Target: bacterial NADPH-dependent F420 reductase, possibly a single domain of it.

Target sequence: MNIAFIGHGNVGGALVRALARHGHRIVIGVRDGGSASADALASQLDAVSVLPAAQAVAGSEMVFLATPFQAVEDALSGLPLAGRLLVDCTNPVGPGLTHGLDSRMSGSEQLQQLLPDAKVLKAFTVYGFENFDDNRYPGYGELRPGMFFCGDDAAAKSILAGLLQELGWEPVDCGGLDTALQLEHMTLLWIKMARLRGDGSRFTWARLRR

Starting minibinder, 67 residues: MSDEERVKKIIKQLASQAIALDYNEEELQEAFDFILDSNKDDEEIKKILEEEKKEILKKLGLEEEEE

Computed backbone of the complex, before any changes:
Amino acid sequence: MNIAFIGHGNVGGALVRALARHGHRIVIGVRDGGSASADALASQLDAVSVLPAAQAVAGSEMVFLATPFQAVEDALSGLPLAGRLLVDCTNPVGPGLTHGLDSRMSGSEQLQQLLPDAKVLKAFTVYGFENFDDNRYPGYGELRPGMFFCGDDAAAKSILAGLLQELGWEPVDCGGLDTALQLEHMTLLWIKMARLRGDGSRFTWARLRR
Amino acid sequence: MSDEERVKKIIKQLASQAIALDYNEEELQEAFDFILDSNKDDEEIKKILEEEKKEILKKLGLEEEEE
């Protein structure tokens, strides 16, 4: 699949590495002045290149947004996102580990309001980036860590679910984009446990069913 | 709200998130690069971003600017 990335920090970088390992063609979209860190990441991987953000998006089947949440509007300004699948991997985090939009609205819903013609999905959150680099948890048989996602476009969610299975996740469809706020709070819970309490990053969730 | 007020609000929120998530310098630079590109014709916004980037880096205990 041809995949564009807007954002290549901890989350974006981990996902670029994971997707490239599974044979996807990745283009990191950067501002017109370029990015030494994007070039460095691309040089480490065979199927990864760097282009100006608008060109990266224009050539893609799916766009991953993994910038810091506060840079989203500026990062997406002027990009050809109408009709495209847009995976929101951002984490709205505020002071004292509060929600970055004061628990009144999800970042994904705000993004959808900004881009009414894009097919917004919330995914690759809930955990720290360490689990996107390596999601293997041996000793649990066929049980796989859950990747909780949501969105309003059924065809877009079907494509994402297939990608999640390829990456070794159990896809957990949490419903429409109105569920994104709950998923953003699950991320805050994980951060609190892993980083503030010091439990470490080597845990995930699984949905057990009977 | 003016463009300057919007940018100052964004930077304040970014600083809070950077501290909460322990951002490295590369993550901060990426965010600033996108904001700068969006406002590249506004010299006052450029000054605000340069000053605030330095302040956030100091608060995170990261390196001073290099030549």

All structures here were computed, and every effect on binding is a prediction rather than a measurement.

## Candidate 1: Gln17Ile, Ile35Asn

With Gln17Ile and Ile35Asn, interaction with the target was predicted to be disfavoured. Binder Gln17, on helix 1, had hydrogen-bonded to target Gln70 and the backbone of Asn91 and Val93, while Ile35, on helix 2, had rested against target Asp74. The candidate could not be placed reliably, so its contacts and each mutation's share of the loss were unknown. The starting design remained the parent, the design on which the next mutations were made.

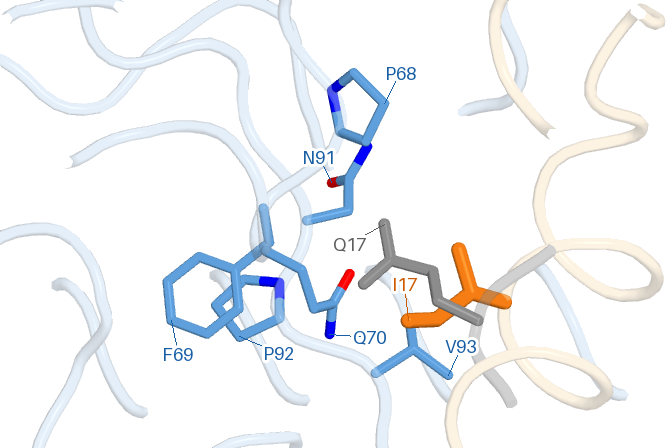
Gln17Ile near target Gln70, Asn91 and Val93, with the old side chain in gray, the new one in orange and target residues in blue. Here and below, any dashes link polar atoms that lie close in one sampled model; the text follows the consensus of the predictions, so the two can differ.

## Candidate 2: Phe34Tyr, Ser38Arg

Set against the parent, the Phe34Tyr and Ser38Arg candidate had about the same predicted binding. The binder's ring at 34 kept target Ala75 but exchanged Ile6 and Thr67 for Arg31, Ala71 and Asp74. Arg38 replaced the serine's hydrogen bonds to target Asp74 with a salt bridge. These trades may have balanced out, and neither mutation was kept.

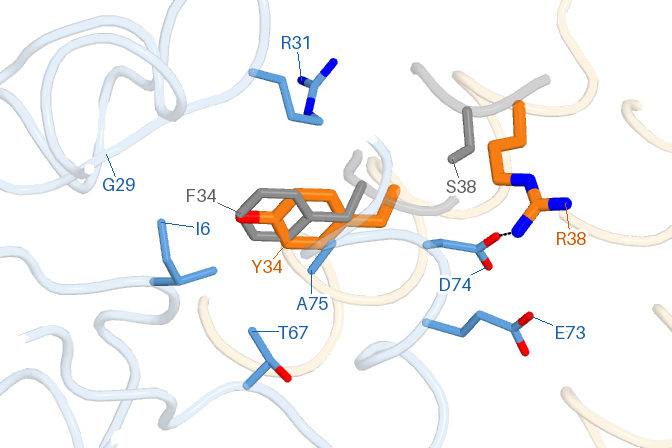
Phe34Tyr and Ser38Arg with target Ile6, Arg31, Thr67, Asp74 and Ala75.

## Candidate 3: Asp37Trp, Asn39Gly

Given Asp37Trp and Asn39Gly, binding was expected to diminish. Binder Asp37 had lain against target Arg31, though near the like charge of Asp32, and Asn39 had only grazed target Asp74. No dependable pose emerged. A bulky indole may have suited the arginine less than an acid did, or glycine may have loosened helix 2. The parent stayed.

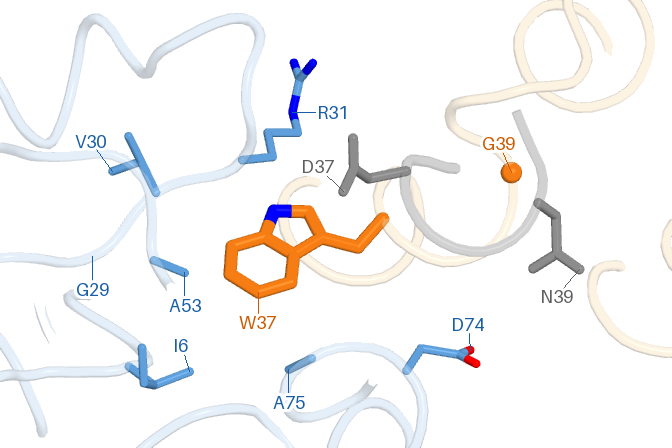
Asp37Trp and Asn39Gly near target Val30, Arg31 and Asp74.

## Candidate 4: Asn24Pro

Asn24Pro was examined alone, and it enhanced predicted binding. In the loop between the binder's first two helices, Asn24 had scarcely reached target Asn10. Proline sat against that residue, and binder Glu27 gained contact with target Pro68. Because proline restricts the backbone, it may have steadied the loop and the start of helix 2. This candidate became the parent.

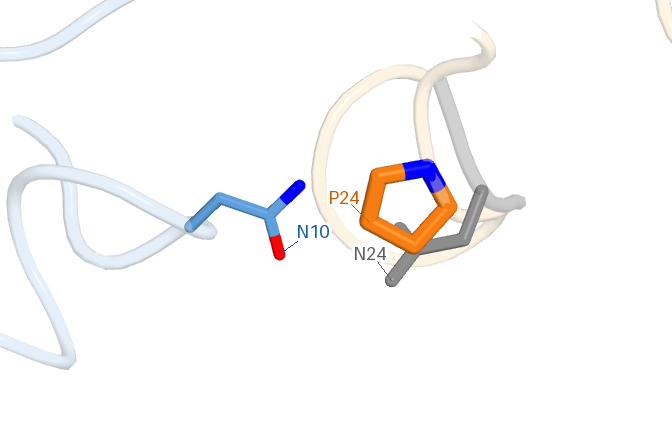
Asn24Pro beside target Asn10.

## Candidate 5: Gln17His, Glu26Asp, Glu27Lys

The form carrying Gln17His, Glu26Asp and Glu27Lys was predicted to grip the target far less tightly. In the parent, Gln17 had hydrogen-bonded to target Gln70, Asn91 and Val93, and Glu26 had touched target Ser37. Binder Glu27 had met target Gly9 and Pro68 and hydrogen-bonded to the Asn10 backbone. Reversing its charge was a plausible cause, but with three mutations and no trustworthy pose, this was only an inference. All three were dropped.

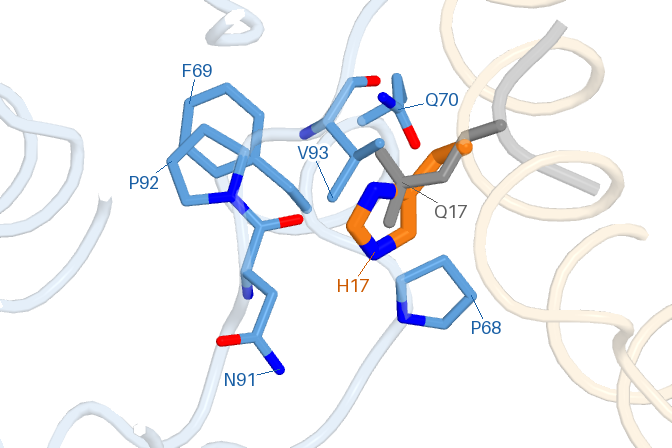
Gln17His laid onto the parent's pose, near target Gln70, Asn91 and Val93.

## Candidate 6: Leu14Pro, Asn39Asp

Under Leu14Pro and Asn39Asp, the modelled interaction was strongly disfavoured. Binder Leu14 had nestled against target Pro68 and Gln70, while Asn39 had lain at the fringe of target Asp74. The candidate's position on the target was unresolved. Proline lacks the backbone NH needed within a helix and probably disrupted helix 1, although an added acid near Asp74 could also have hurt. The parent was retained.

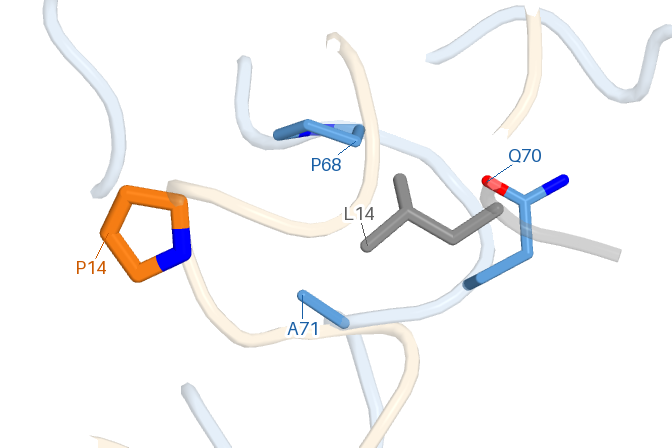
Leu14Pro laid onto the parent's pose, near target Pro68, Gln70 and Ala71.

## Candidate 7: Gln13Tyr, Gln17Ala, Phe34Tyr

Compared with the parent, the Gln13Tyr, Gln17Ala and Phe34Tyr candidate was predicted to bind far more tightly. Binder Gln13 had touched only target Gln70. Tyrosine also reached Gly94, Pro95 and Gly100, and hydrogen-bonded to Asp102. Binder Ala17 gave up the glutamine's hydrogen bonds, and Tyr34 lay against target Arg31, Ala71, Asp74 and Ala75.

The pose shifted. Binder Lys9 gained a salt bridge to target Asp102, while Lys12 and Ser16 met target Pro95 and Gly94, respectively. Binder Arg6 lost its bridge to target Asp74, and Glu30 lost its hold on target Gly7 and the His8 backbone. The small alanine may have let helix 1 settle against the target, though no mutation was isolated here. All three were carried forward.

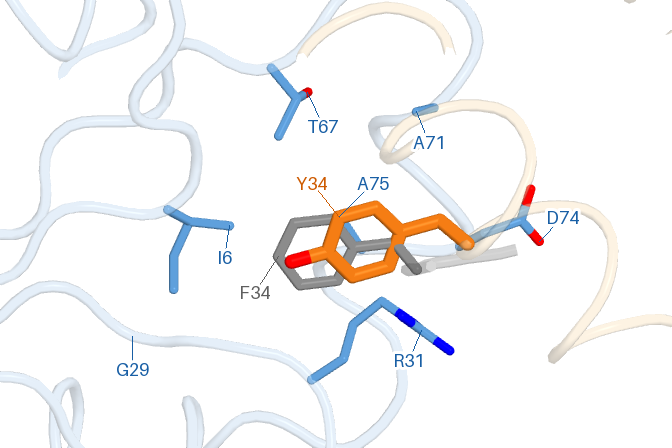
Phe34Tyr among target Arg31, Ala71, Asp74 and Ala75.

## Candidate 8: Leu36Met

Given Leu36Met, expected binding was essentially unaltered. Neither side chain at this helix 2 position made lasting contact with the target, which probably explained why exchanging similar hydrophobic residues mattered little. The parent kept Leu36.

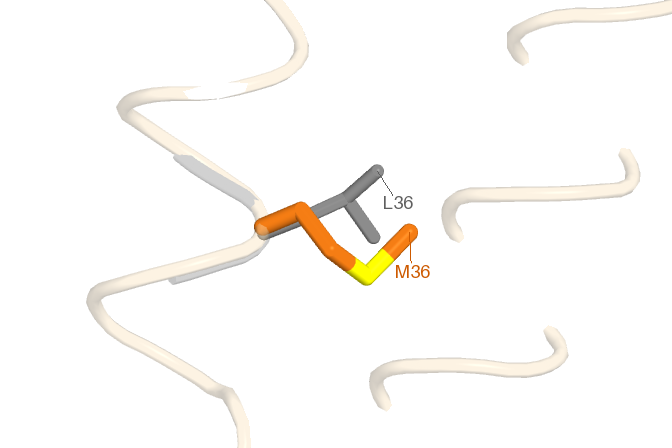
Leu36Met, with no target residue near enough to be drawn.

## Candidate 9: Ala31Gly, Asp37Asn, Ser38Thr

Ala31Gly, Asp37Asn and Ser38Thr were examined together and diminished predicted binding. Without its methyl group, binder position 31 only brushed target Pro68 and Ala71. Neutral Asn37 lost the salt bridge to target Arg31, whereas Thr38 preserved the hydrogen bond to target Asp74. The first two mutations therefore seemed the likelier causes. None was kept.

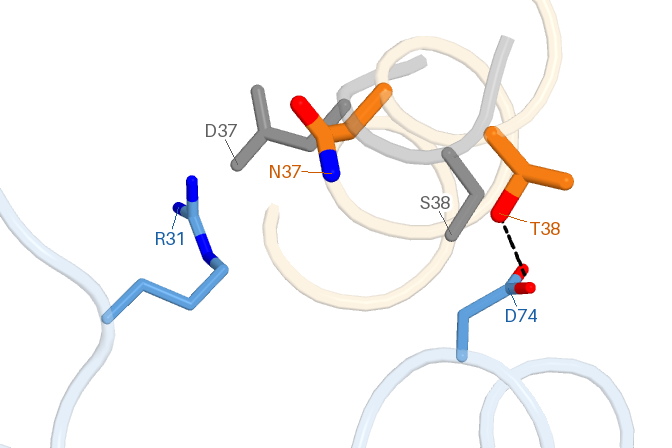
Ser38Thr and Asp37Asn with target Arg31 and Asp74.

## Candidate 10: Tyr34Phe, Asp37Pro

The Tyr34Phe and Asp37Pro form was computed to hold the target far less tightly. Binder Phe34 kept target Arg31, Asp74 and Ala75 but lost Ala71, which binder Ile35 picked up. Pro37 removed the salt bridge to target Arg31 and may also have distorted helix 2, making it the stronger suspect. The parent was unchanged.

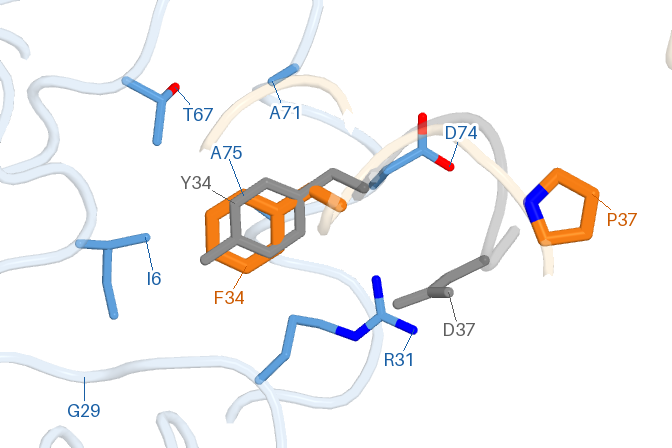
Tyr34Phe and Asp37Pro near target Arg31, Ala71, Asp74 and Ala75.

## Candidate 11: Glu26Asp

With Glu26Asp, the predicted interaction was largely unaffected. Binder Glu26 had no persistent partner in the parent, whereas the shorter aspartate touched and hydrogen-bonded to target Ser37. The new bond brought no evident gain, perhaps because it merely replaced bonds to water. Glu26 stayed.

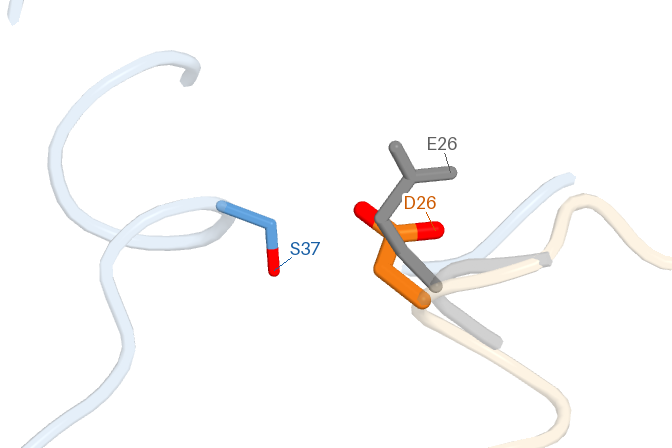
Glu26Asp beside target Ser37.

## Candidate 12: Leu14Val, Glu30Ser

Relative to the parent, the Leu14Val and Glu30Ser candidate had far weaker predicted binding. Binder Val14 still met target Gln70, and position 30 made only marginal contact before and after. The losses came elsewhere: binder Lys9, Tyr13 and Ser16 parted from target Asp102, Gln70 and Pro95, respectively, and binder Asp37 approached the like charge of target Asp74. Valine, branched and less suited to helices, may have unsettled helix 1, but Ser30 could not be excluded. Both were discarded.

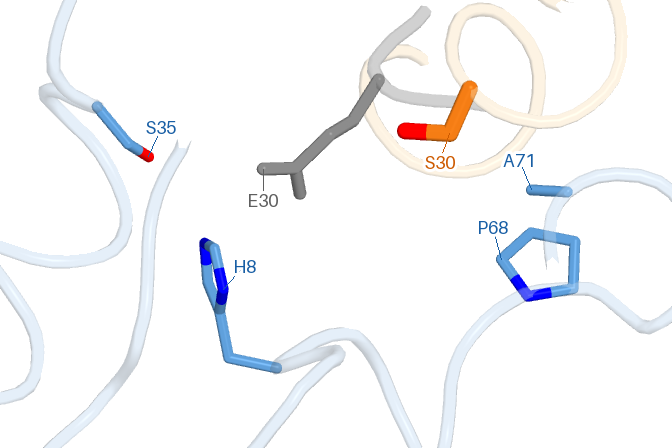
Glu30Ser with target His8, Ser35, Pro68 and Ala71.

## Candidate 13: Ala17Glu, Asp22Ile

Given Ala17Glu and Asp22Ile, binding was expected to fall sharply. Binder Glu17 found no stable partner. The backbone of loop residue Asp22 had hydrogen-bonded to target Asn10, whereas isoleucine lay against target Val93 and Ile191. Binder Arg6 and Ile35 gained target Asp74, and Ala18 gained target Leu97, but binder Lys12, Tyr13 and Ser16 lost packing with target Pro95, Asp102 and Gly94, respectively. The new contacts apparently did not make up for the old, and the parent stood.

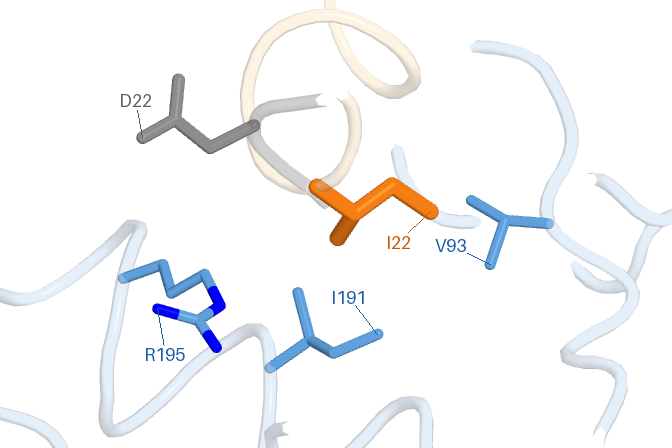
Asp22Ile near target Val93, Ile191 and Arg195.

## Candidate 14: Ala17Thr, Glu27Ala, Asp33Glu

Here Ala17Thr, Glu27Ala and Asp33Glu were combined, and predicted binding was greatly diminished. Threonine added bulk near target Gln70 and Val93, alanine removed the carboxylate that had bonded to the backbone of target Asn10, and glutamate lengthened an acid that had paired with target Arg31. Any of these could have mattered, and the modelled complex was too uncertain to tell which. None went forward.

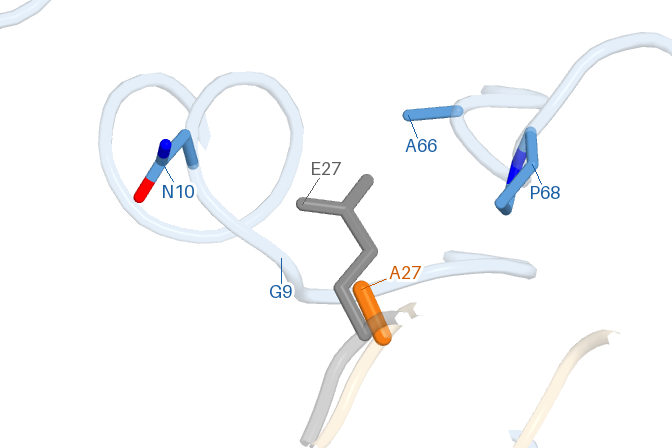
Glu27Ala near target Gly9, Asn10, Ala66 and Pro68.

## Candidate 15: Tyr13Ala

The Tyr13Ala form was predicted to grip the target less tightly. Alanine retained target Gln70 but lost Gly94, Pro95, Gly100 and the hydrogen bond to Asp102. Binder Lys9 also lost its salt bridge to target Asp102, and Ser16 its contact with target Gly94. This single mutation supported a contribution from Tyr13 itself, whose ring probably helped position its neighbours too. The tyrosine was kept.

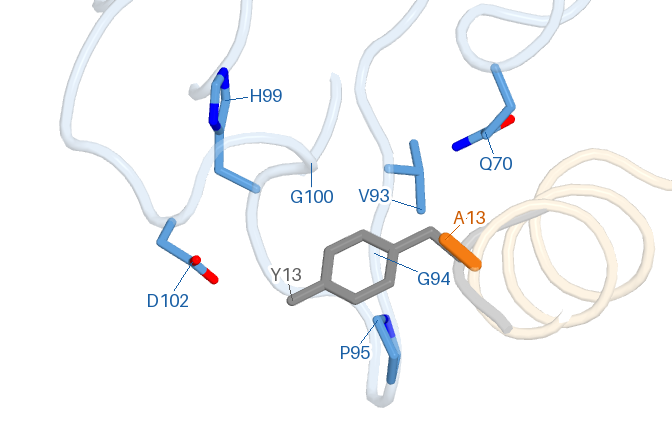
Tyr13Ala with target Gln70, Gly94, Pro95, Gly100 and Asp102.

## Candidate 16: Glu27Arg

Under Glu27Arg, interaction was predicted to be heavily disfavoured. Binder Glu27 had fitted against target Gly9 and Pro68 while hydrogen-bonding to the Asn10 backbone, and the arginine candidate gave no credible pose. A carboxylate can accept a bond from a backbone NH, which a longer, positive side chain cannot. That explanation also fitted the candidates containing Lys27 and Ala27. Glu27 remained.

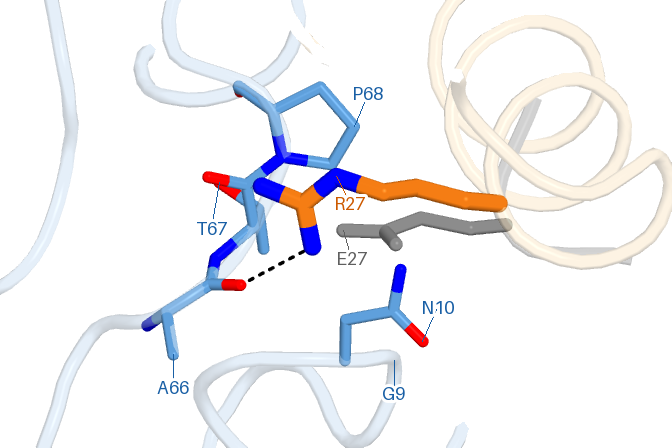
Glu27Arg near target Gly9, Asn10, Thr67 and Pro68.

## Candidate 17: Ile10Lys, Ile35Phe

Against the parent, the Ile10Lys and Ile35Phe candidate was predicted to bind more tightly. Binder Lys10 kept the contact with target Gln70 and added a salt bridge to Asp74. Binder Ile35 had only skimmed the surface, but phenylalanine lay against target Gln70 and Ala71, while binder Tyr34 gave up Ala71. Charge pairing, fuller packing or both may have produced the gain. This candidate became the parent.

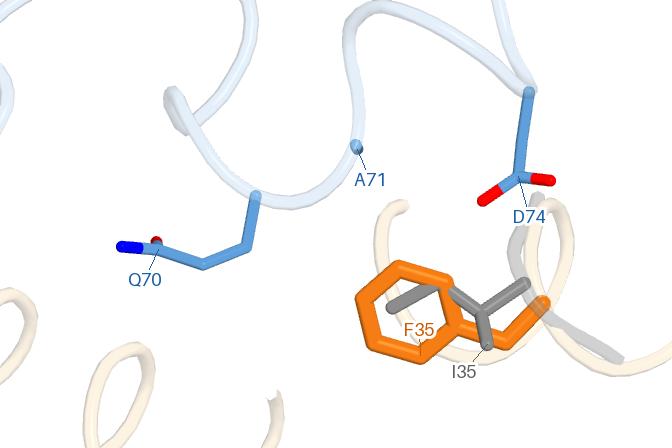
Ile35Phe with target Gln70, Ala71 and Asp74.

## Candidate 18: Glu66Asn

Given Glu66Asn, binding was expected to stay about the same. Neither residue, in the binder's C-terminal tail, engaged the target consistently, so the lost charge probably mattered little. The mutation was not adopted.

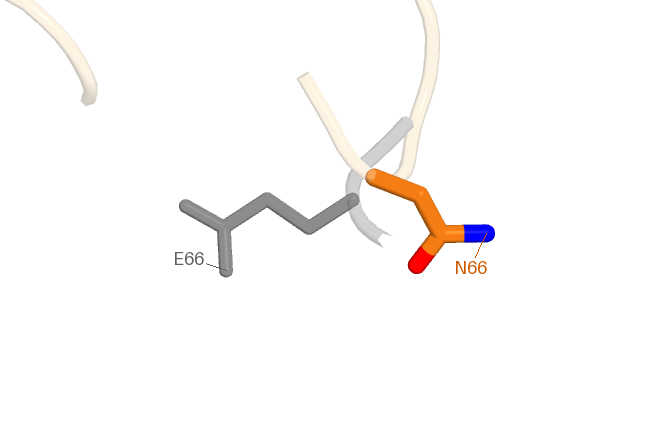
Glu66Asn, with no target residue within drawing range.

## Final design

Candidate 17 was the best overall, with far better predicted binding than the start and a confidently modelled interface. It carried Ile10Lys, Gln13Tyr, Gln17Ala, Asn24Pro, Phe34Tyr and Ile35Phe.

Final sequence: MSDEERVKKKIKYLASAAIALDYPEEELQEAFDYFLDSNKDDEEIKKILEEEKKEILKKLGLEEEEE

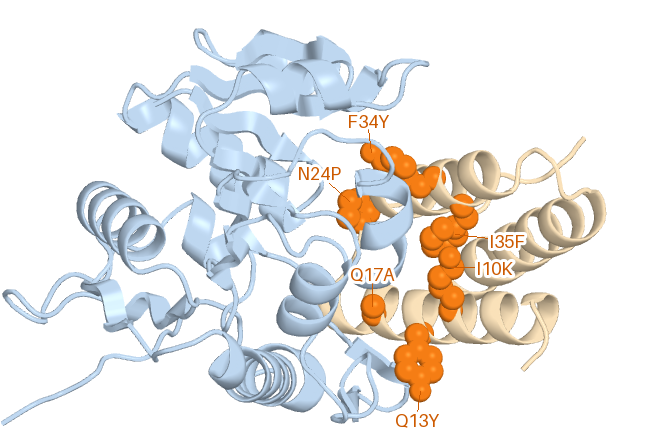
The final complex, with the target in pale blue, the binder in pale orange and side chains that differ from the start as orange spheres.

## What the predictions favoured

On helix 1, the predictions favoured tyrosine at 13, spanning target Gly94, Pro95 and Gly100 and hydrogen-bonding to Asp102. Binder Lys9 and Lys10 paired with target Asp102 and Asp74, Leu14 met target Gln70, and Leu21 covered target Val93 and Ile191. A small residue seemed to suit position 17, though it was never varied alone.

In the loop and early helix 2, single mutations supported proline at 24 and glutamate at 27, both against target Asn10. Further along, the best design placed Ala31 on target Pro68, acids at 33 and 37 beside target Arg31, and a hydroxyl at 38 toward target Asp74. Aromatic rings at 34 and 35 lay along the target helix running from Gln70 to Ala75. Evidence for these later positions came only from contacts and combined mutations.

The predictions argued against a positive charge at 27 and against trimming Tyr13. Less directly, they disfavoured proline within the helices, larger residues in place of Ala17, and losing the methyl at 31 or the acid at 37. Conservative mutations at 26, 36 and 66 offered no predicted gain.